# Design review: a 79-residue minibinder against a DUF4304 domain-containing protein

The target is a DUF4304 domain-containing protein from Hyphomicrobiales; the sequence shown may be one domain of it.

Target sequence: MVRELLASVVPCIRRTGFTGSFPHFRRIGVQSIDLLTFQFDRNGGGFLVEIARCPPDGVVTPWGERIGPNKVKAWDLNPTRRRRVVVRETGRVEDWFRFDQQSPHDLSLMLLGKLDAPDLWDGLGPFGQPNEQHRMLEHFREV

Starting binder sequence: MKTKDELRDEIVERYARKYIGDDPHDIKWAKALFKILVDAKLPNAPEEELKKKLEELAEEFIKYMERLMQANGRLPKKA

The structures and binding outcomes described here were all computed by a prediction model; none was measured in the laboratory.

The site had two characters. Target residues P62, W63, W75, L77, P79, M136, L137 and F140 offered mostly apolar surface, which the binder covered with helix 2 (including W29, L33 and I36) and helix 3 (including F61, Y64 and M69). Nearby, target residues E50, R82, R83 and R84 formed a charged strip, met by the binder's D23 and its C-terminal loop, including R74.

Each trial below was compared with the running best, at first the starting design. An edit was carried forward only if it was predicted to improve on that design.

## Trial 1: W29H

W29, on binder helix 2, packed against target P62, W63, D76, L77, N78 and P79, and its side chain hydrogen-bonded to the backbone of W75. The edit put a histidine there.

Predicted affinity fell sharply, and the running best was unchanged. The model could not place this variant reliably, so its contacts cannot be read. Histidine is smaller and more polar than tryptophan, and probably filled this largely apolar site less well.

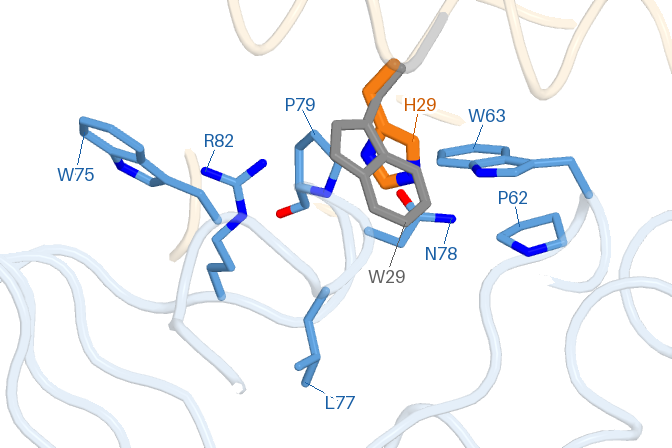
Close-up of W29H laid onto the earlier design's pose, with the old side chain gray, the new one orange and target residues P62, W63, W75, L77, N78, P79 and R82 blue. In every panel, a dashed line is a polar contact in that particular model; some don't hold up in repeat predictions, and the text doesn't count them.

## Trial 2: R74K

R74, in the binder's C-terminal loop, formed a salt bridge with target E50 but also sat near the like-charged R82 and R84. The edit kept the positive charge on a different side chain.

The variant is expected to be a stronger binder, and became the running best. K74 kept the salt bridge, touched P79 as well, and gained backbone hydrogen bonds to R82 and R84. Those added contacts may explain the gain, although D23 lost its salt bridge with R84.

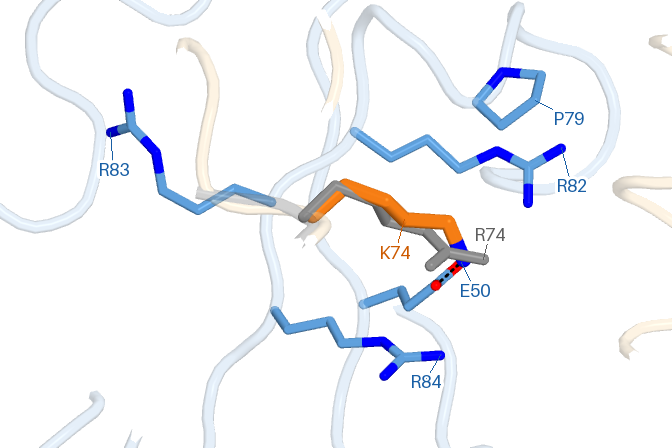
Close-up of R74K with target residues E50, P79, R82, R83 and R84.

## Trial 3: E56K

E56, on binder helix 3, had no steady contact with the target. The edit reversed its charge.

Predicted affinity was essentially unchanged, so the edit was not carried forward. K56 made no steady contact either, which fits a position that plays little part in the interface.

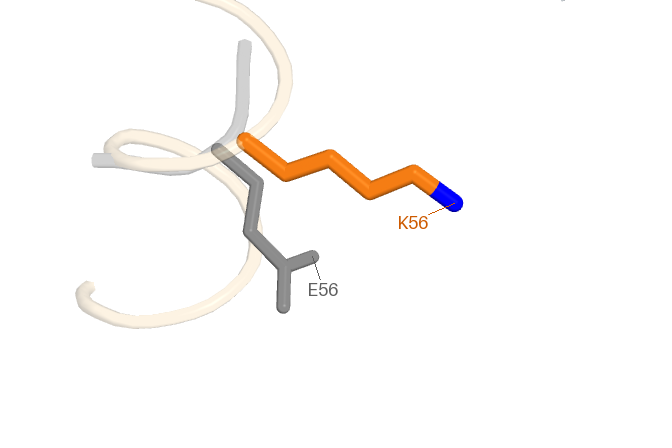
Close-up of E56K, with no target residue close enough to be drawn.

## Trial 4: W29Y

This edit returned to W29, still packed across target P62, W63, D76, L77, N78 and P79, and tried a different large aromatic.

The variant was predicted to bind about as well as the running best, which stayed in place. Y29 touched the same six residues, and its side chain hydrogen-bonded to the backbone of D76 and N78 instead of W75. A tyrosine is probably large and aromatic enough to cover this surface.

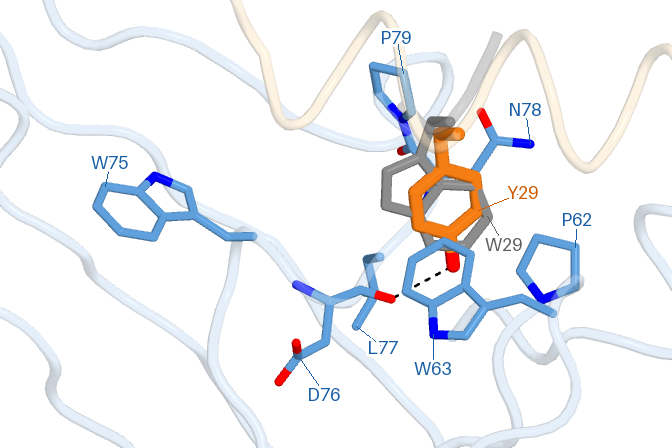
Close-up of W29Y with target residues P62, W63, W75, D76, L77, N78 and P79.

## Trial 5: N72W

N72, near the end of binder helix 3, used its side chain to hydrogen-bond to the backbone of target T80, while its own backbone hydrogen-bonded to R83. The edit brought in a much larger aromatic.

It is expected to be a far weaker binder, and was dropped. W72 packed on T80, G123 and F127 and kept the bond to T80, but the one to R83 was gone. The side chain's bulk may have disturbed the local fit.

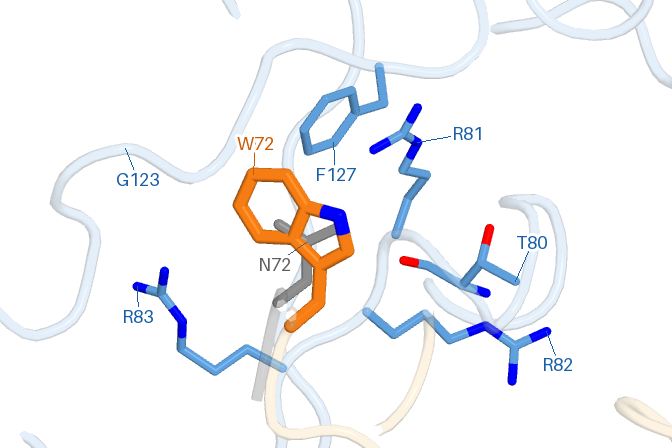
Close-up of N72W with target residues T80, R81, R82, R83, G123 and F127.

## Trial 6: E60K

E60, on binder helix 3, lay at the edge of the interface, only lightly in contact with target F140 and V143. The edit swapped its negative charge for a positive one.

No real change in affinity was predicted, and the running best stood. K60 rested on V143, a modest contact that seems to have counted for little.

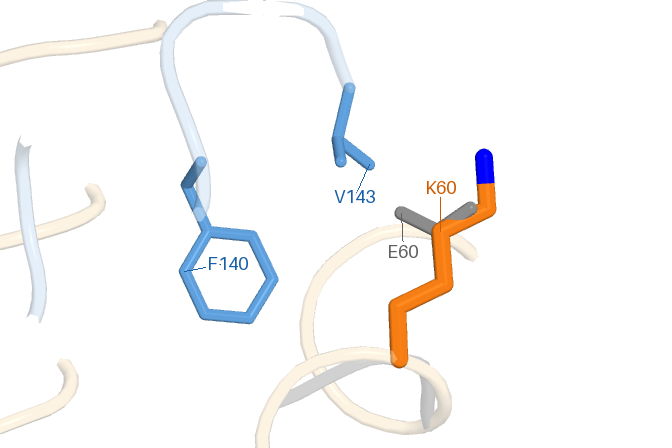
Close-up of E60K with target residues F140 and V143.

## Trial 7: L33S

L33, on binder helix 2, packed on target P62. The edit replaced it with a small, polar serine.

Predicted affinity fell, so leucine stayed. S33 made only slight contact with P62, N78 and M136. The likely cause is the loss of apolar side chain against the proline.

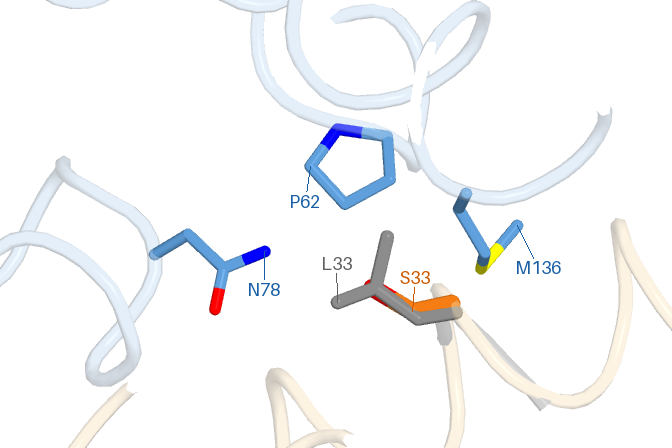
Close-up of L33S with target residues P62, N78 and M136.

## Trial 8: W29H, with K74 in place

The histidine edit was tried again, now in the design carrying K74. W29 still covered target P62, W63, D76, L77, N78 and P79 and bonded to the backbone of W75.

Again the variant was predicted to be a much weaker binder, and the running best held. No dependable placement emerged, so there were no contacts to interpret. The change at position 74 evidently did not make histidine acceptable here.

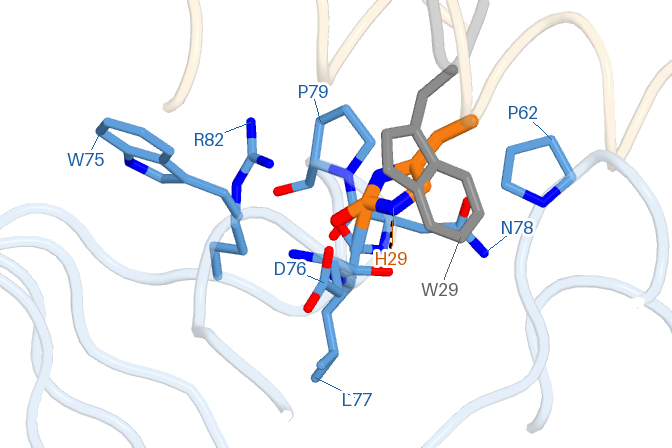
Close-up of W29H in the K74 design with target residues P62, W75, D76, L77, N78, P79 and R82.

## Trial 9: E60Y

E60 was still at the margin, lightly touching target F140 and V143. This edit offered a large aromatic instead of a charge.

Predicted binding stayed level, and the edit was not adopted. Y60 packed on both F140 and V143, but the neighboring binder residue Y64 lost its contact with M136. That exchange may have cancelled any benefit.

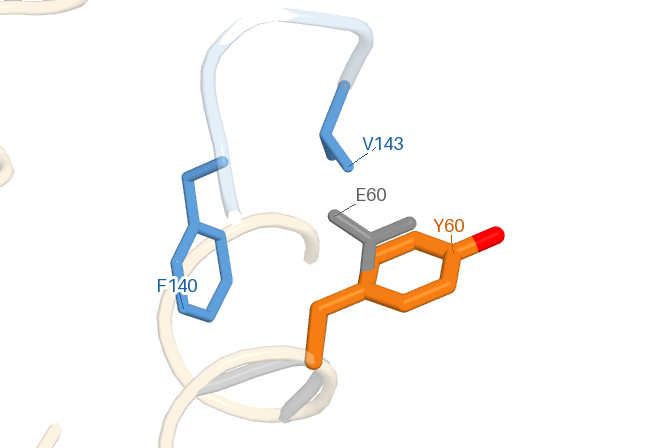
Close-up of E60Y with target residues F140 and V143.

## Trial 10: W29V

W29 kept its broad contact with target P62, W63, D76, L77, N78 and P79. Valine tested whether a smaller apolar side chain could do the same work.

The variant is expected to bind far more weakly, and tryptophan remained. As with histidine, the predicted placement was too uncertain to read contacts from. Valine is apolar but probably too small to cover this surface.

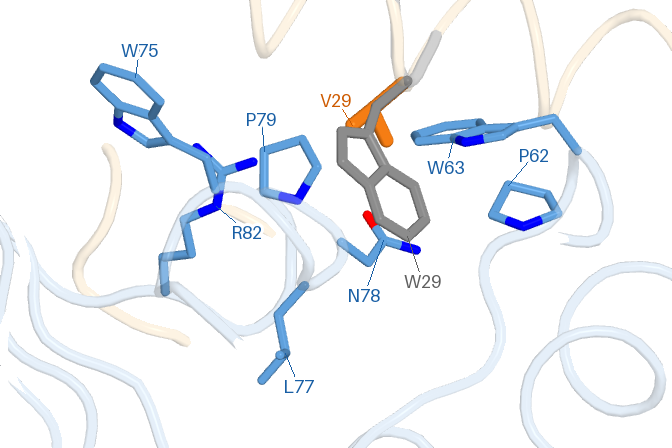
Close-up of W29V laid onto the earlier design's pose, with target residues P62, W63, W75, L77, N78, P79 and R82.

## Trial 11: K74E

K74 was in a salt bridge with target E50, touched P79 and R82, and made backbone hydrogen bonds to R82 and R84. The edit reversed its charge.

A weaker binder was predicted, so K74 was retained. E74 was left with only slight contact with R83, and binder residues A32 and L33 lost their packing on P62. Repulsion between E74 and E50 is a plausible reason.

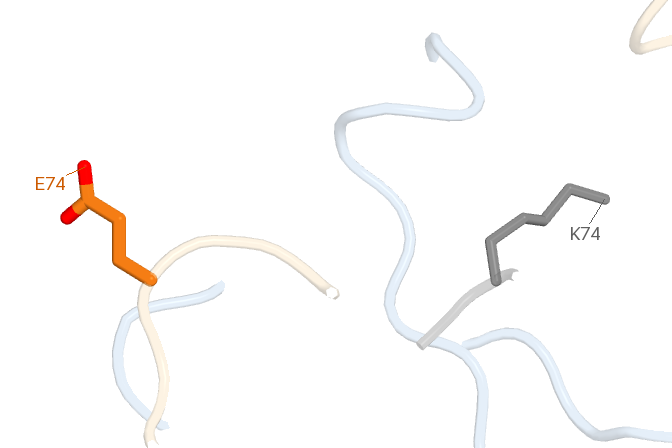
Close-up of K74E, the old binder laid onto the new pose, with no target residue close enough to be drawn.

## Trial 12: M69I

M69, on binder helix 3, packed on target P79 and T80. The edit exchanged it for a branched apolar side chain.

Predicted affinity dropped, and methionine stayed. I69 still packed on both P79 and T80, while small contacts shifted elsewhere in both directions. The contacts do not explain the loss.

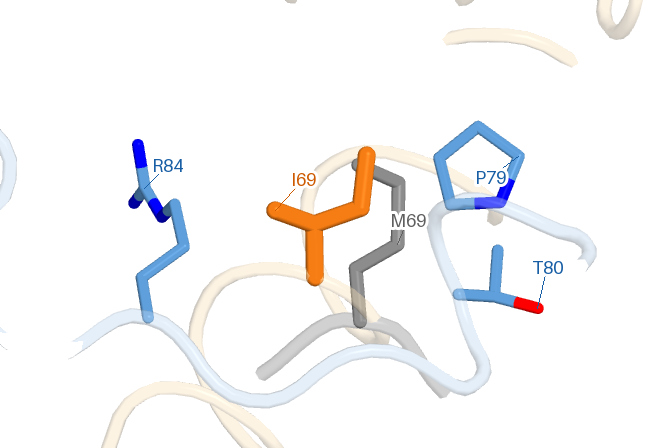
Close-up of M69I with target residues P79, T80 and R84.

## Trial 13: N72M

N72 still paired its side chain with the backbone of target T80 and its own backbone with R83. The edit gave up the polar side chain for a long, flexible apolar one.

Predicted affinity rose, making this the running best, with K74 retained. M72 packed on T80, R81, R82, L124 and F127, and the backbone bond to R83 survived. The wider apolar contact probably outweighed the lost side-chain hydrogen bond.

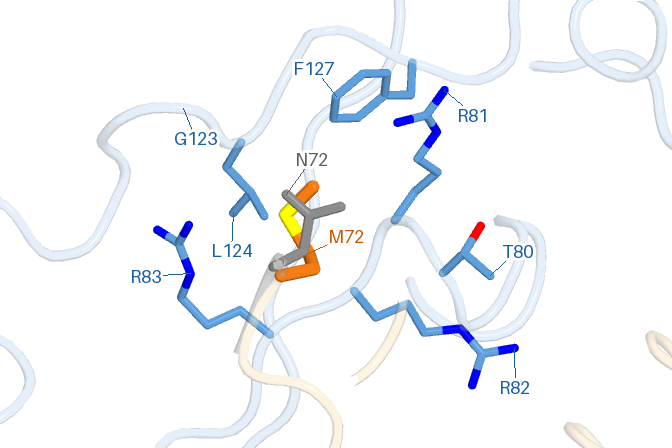
Close-up of N72M with target residues T80, R81, R82, R83, G123, L124 and F127.

## Trial 14: M72E

M72 now lay across target T80, R81, R82, L124 and F127. The edit put a negative charge among these residues, close to several arginines.

The variant was predicted to be a weaker binder and was set aside. E72 gained a salt bridge with R83 and kept the backbone bond there, but lost F127. The new charge pair apparently did not repay the loss of apolar character.

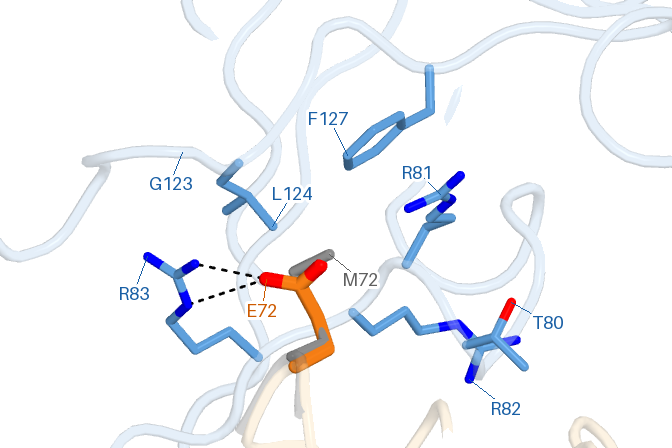
Close-up of M72E with target residues T80, R81, R82, R83, G123, L124 and F127.

## Trial 15: D26E

D26, on binder helix 2, packed on target P79 and formed a salt bridge with R82. The edit kept the charge but lengthened the side chain.

Predicted affinity fell steeply, and aspartate stayed. E26 still touched P79, but its salt bridge with R82 was gone and it now sat near the like-charged E50. Both changes in charge pairing probably hurt.

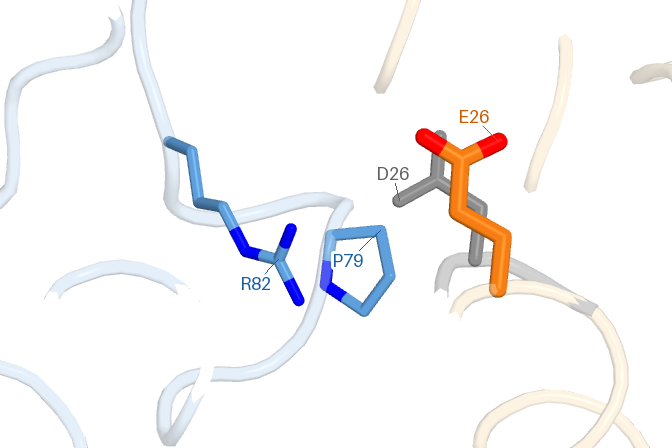
Close-up of D26E with target residues P79 and R82.

## Trial 16: L33Y

L33 was packed on target P62 and M136. This edit enlarged it to an aromatic side chain with a hydroxyl.

The larger residue is expected to make a weaker binder, so leucine was kept. Y33 reached more of the target, adding E132 and Q133 and a hydrogen bond to E132. Its size may have disturbed packing nearby, since binder residues P24 and M65 lost contacts with R42 and P79.

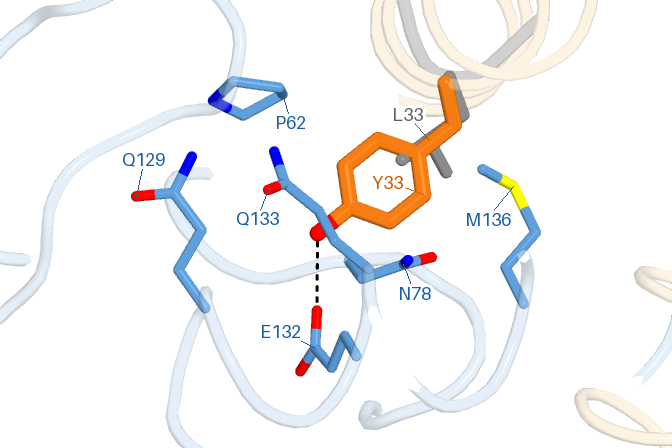
Close-up of L33Y with target residues P62, N78, Q129, E132, Q133 and M136.

## Trial 17: M65Q

M65, on binder helix 3, packed on target P79 and T80. The edit made it polar at similar length.

The model foresaw no meaningful change, and M65 stayed. Q65 had only slight contact with N78 and T80, so the original packing seems to have contributed little.

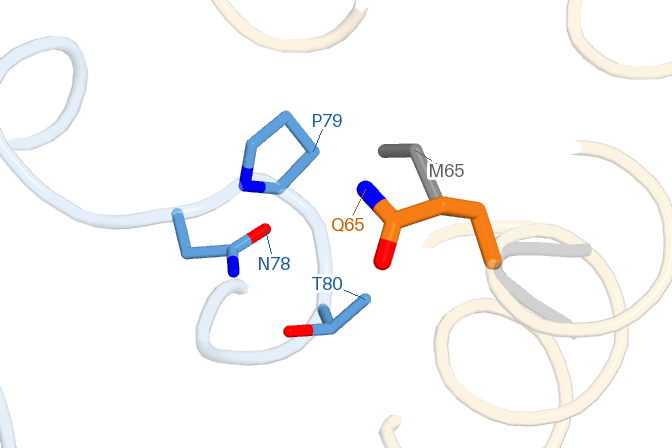
Close-up of M65Q with target residues N78, P79 and T80.

## Trial 18: K74R

K74 held its salt bridge with target E50, packed on P79, R82 and R84, and made a backbone hydrogen bond to R84. The edit restored arginine, now alongside M72.

Predicted affinity fell heavily, and lysine remained. R74 kept the salt bridge and packing but sat near the like charges of both R82 and R84. Backbone bonds to R84 from positions 73 and 74 were lost, which may account for part of the drop.

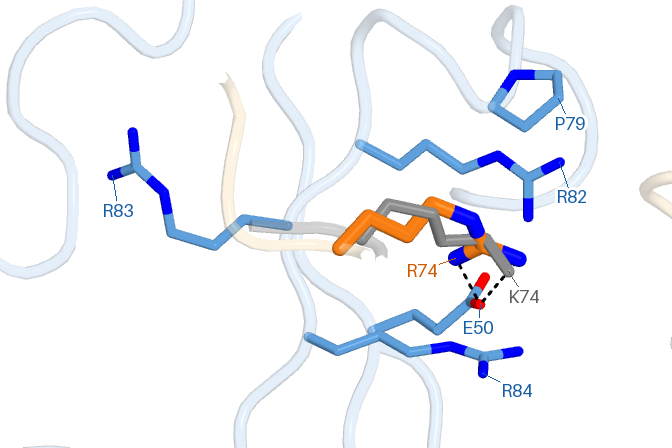
Close-up of K74R with target residues E50, P79, R82, R83 and R84.

## The final design: R74K/N72M

The overall best was the running best from trial 13, which carried both edits. It is predicted to be a far stronger binder than the starting design.

Final binder sequence: MKTKDELRDEIVERYARKYIGDDPHDIKWAKALFKILVDAKLPNAPEEELKKKLEELAEEFIKYMERLMQAMGKLPKKA

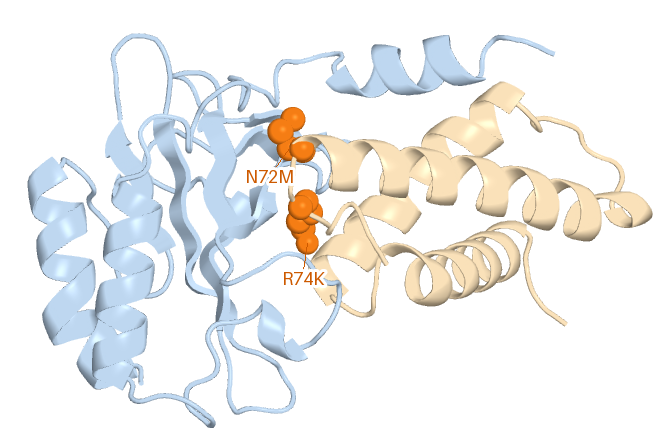
The whole final complex, with the target pale blue, the binder pale orange and the side chains that differ from the start shown as orange spheres.

## What this target wants from a binder

The predictions favor a large aromatic at binder position 29, against target P62, W63, L77 and P79. Tryptophan and tyrosine were predicted to be about equal, while histidine and valine were much worse. Position 33 favors leucine, facing P62 and M136: serine was too small and polar, and tyrosine did worse despite its extra contacts.

At position 72, the predictions favor a flexible apolar side chain reaching L124 and F127. Asparagine was workable, but glutamate was worse than methionine, and tryptophan much worse than asparagine. Position 69 favors methionine over isoleucine, for reasons the contacts leave open.

The charged strip calls for precision. Position 74 favors lysine, paired with E50; arginine was predicted to be weaker in both backgrounds, and glutamate also lost ground. Position 26 favors aspartate, paired with R82, and the longer glutamate should be avoided.

Positions 56, 60 and 65 tolerated the edits tried, so they look like freer choices, though only one or two replacements were tested at each.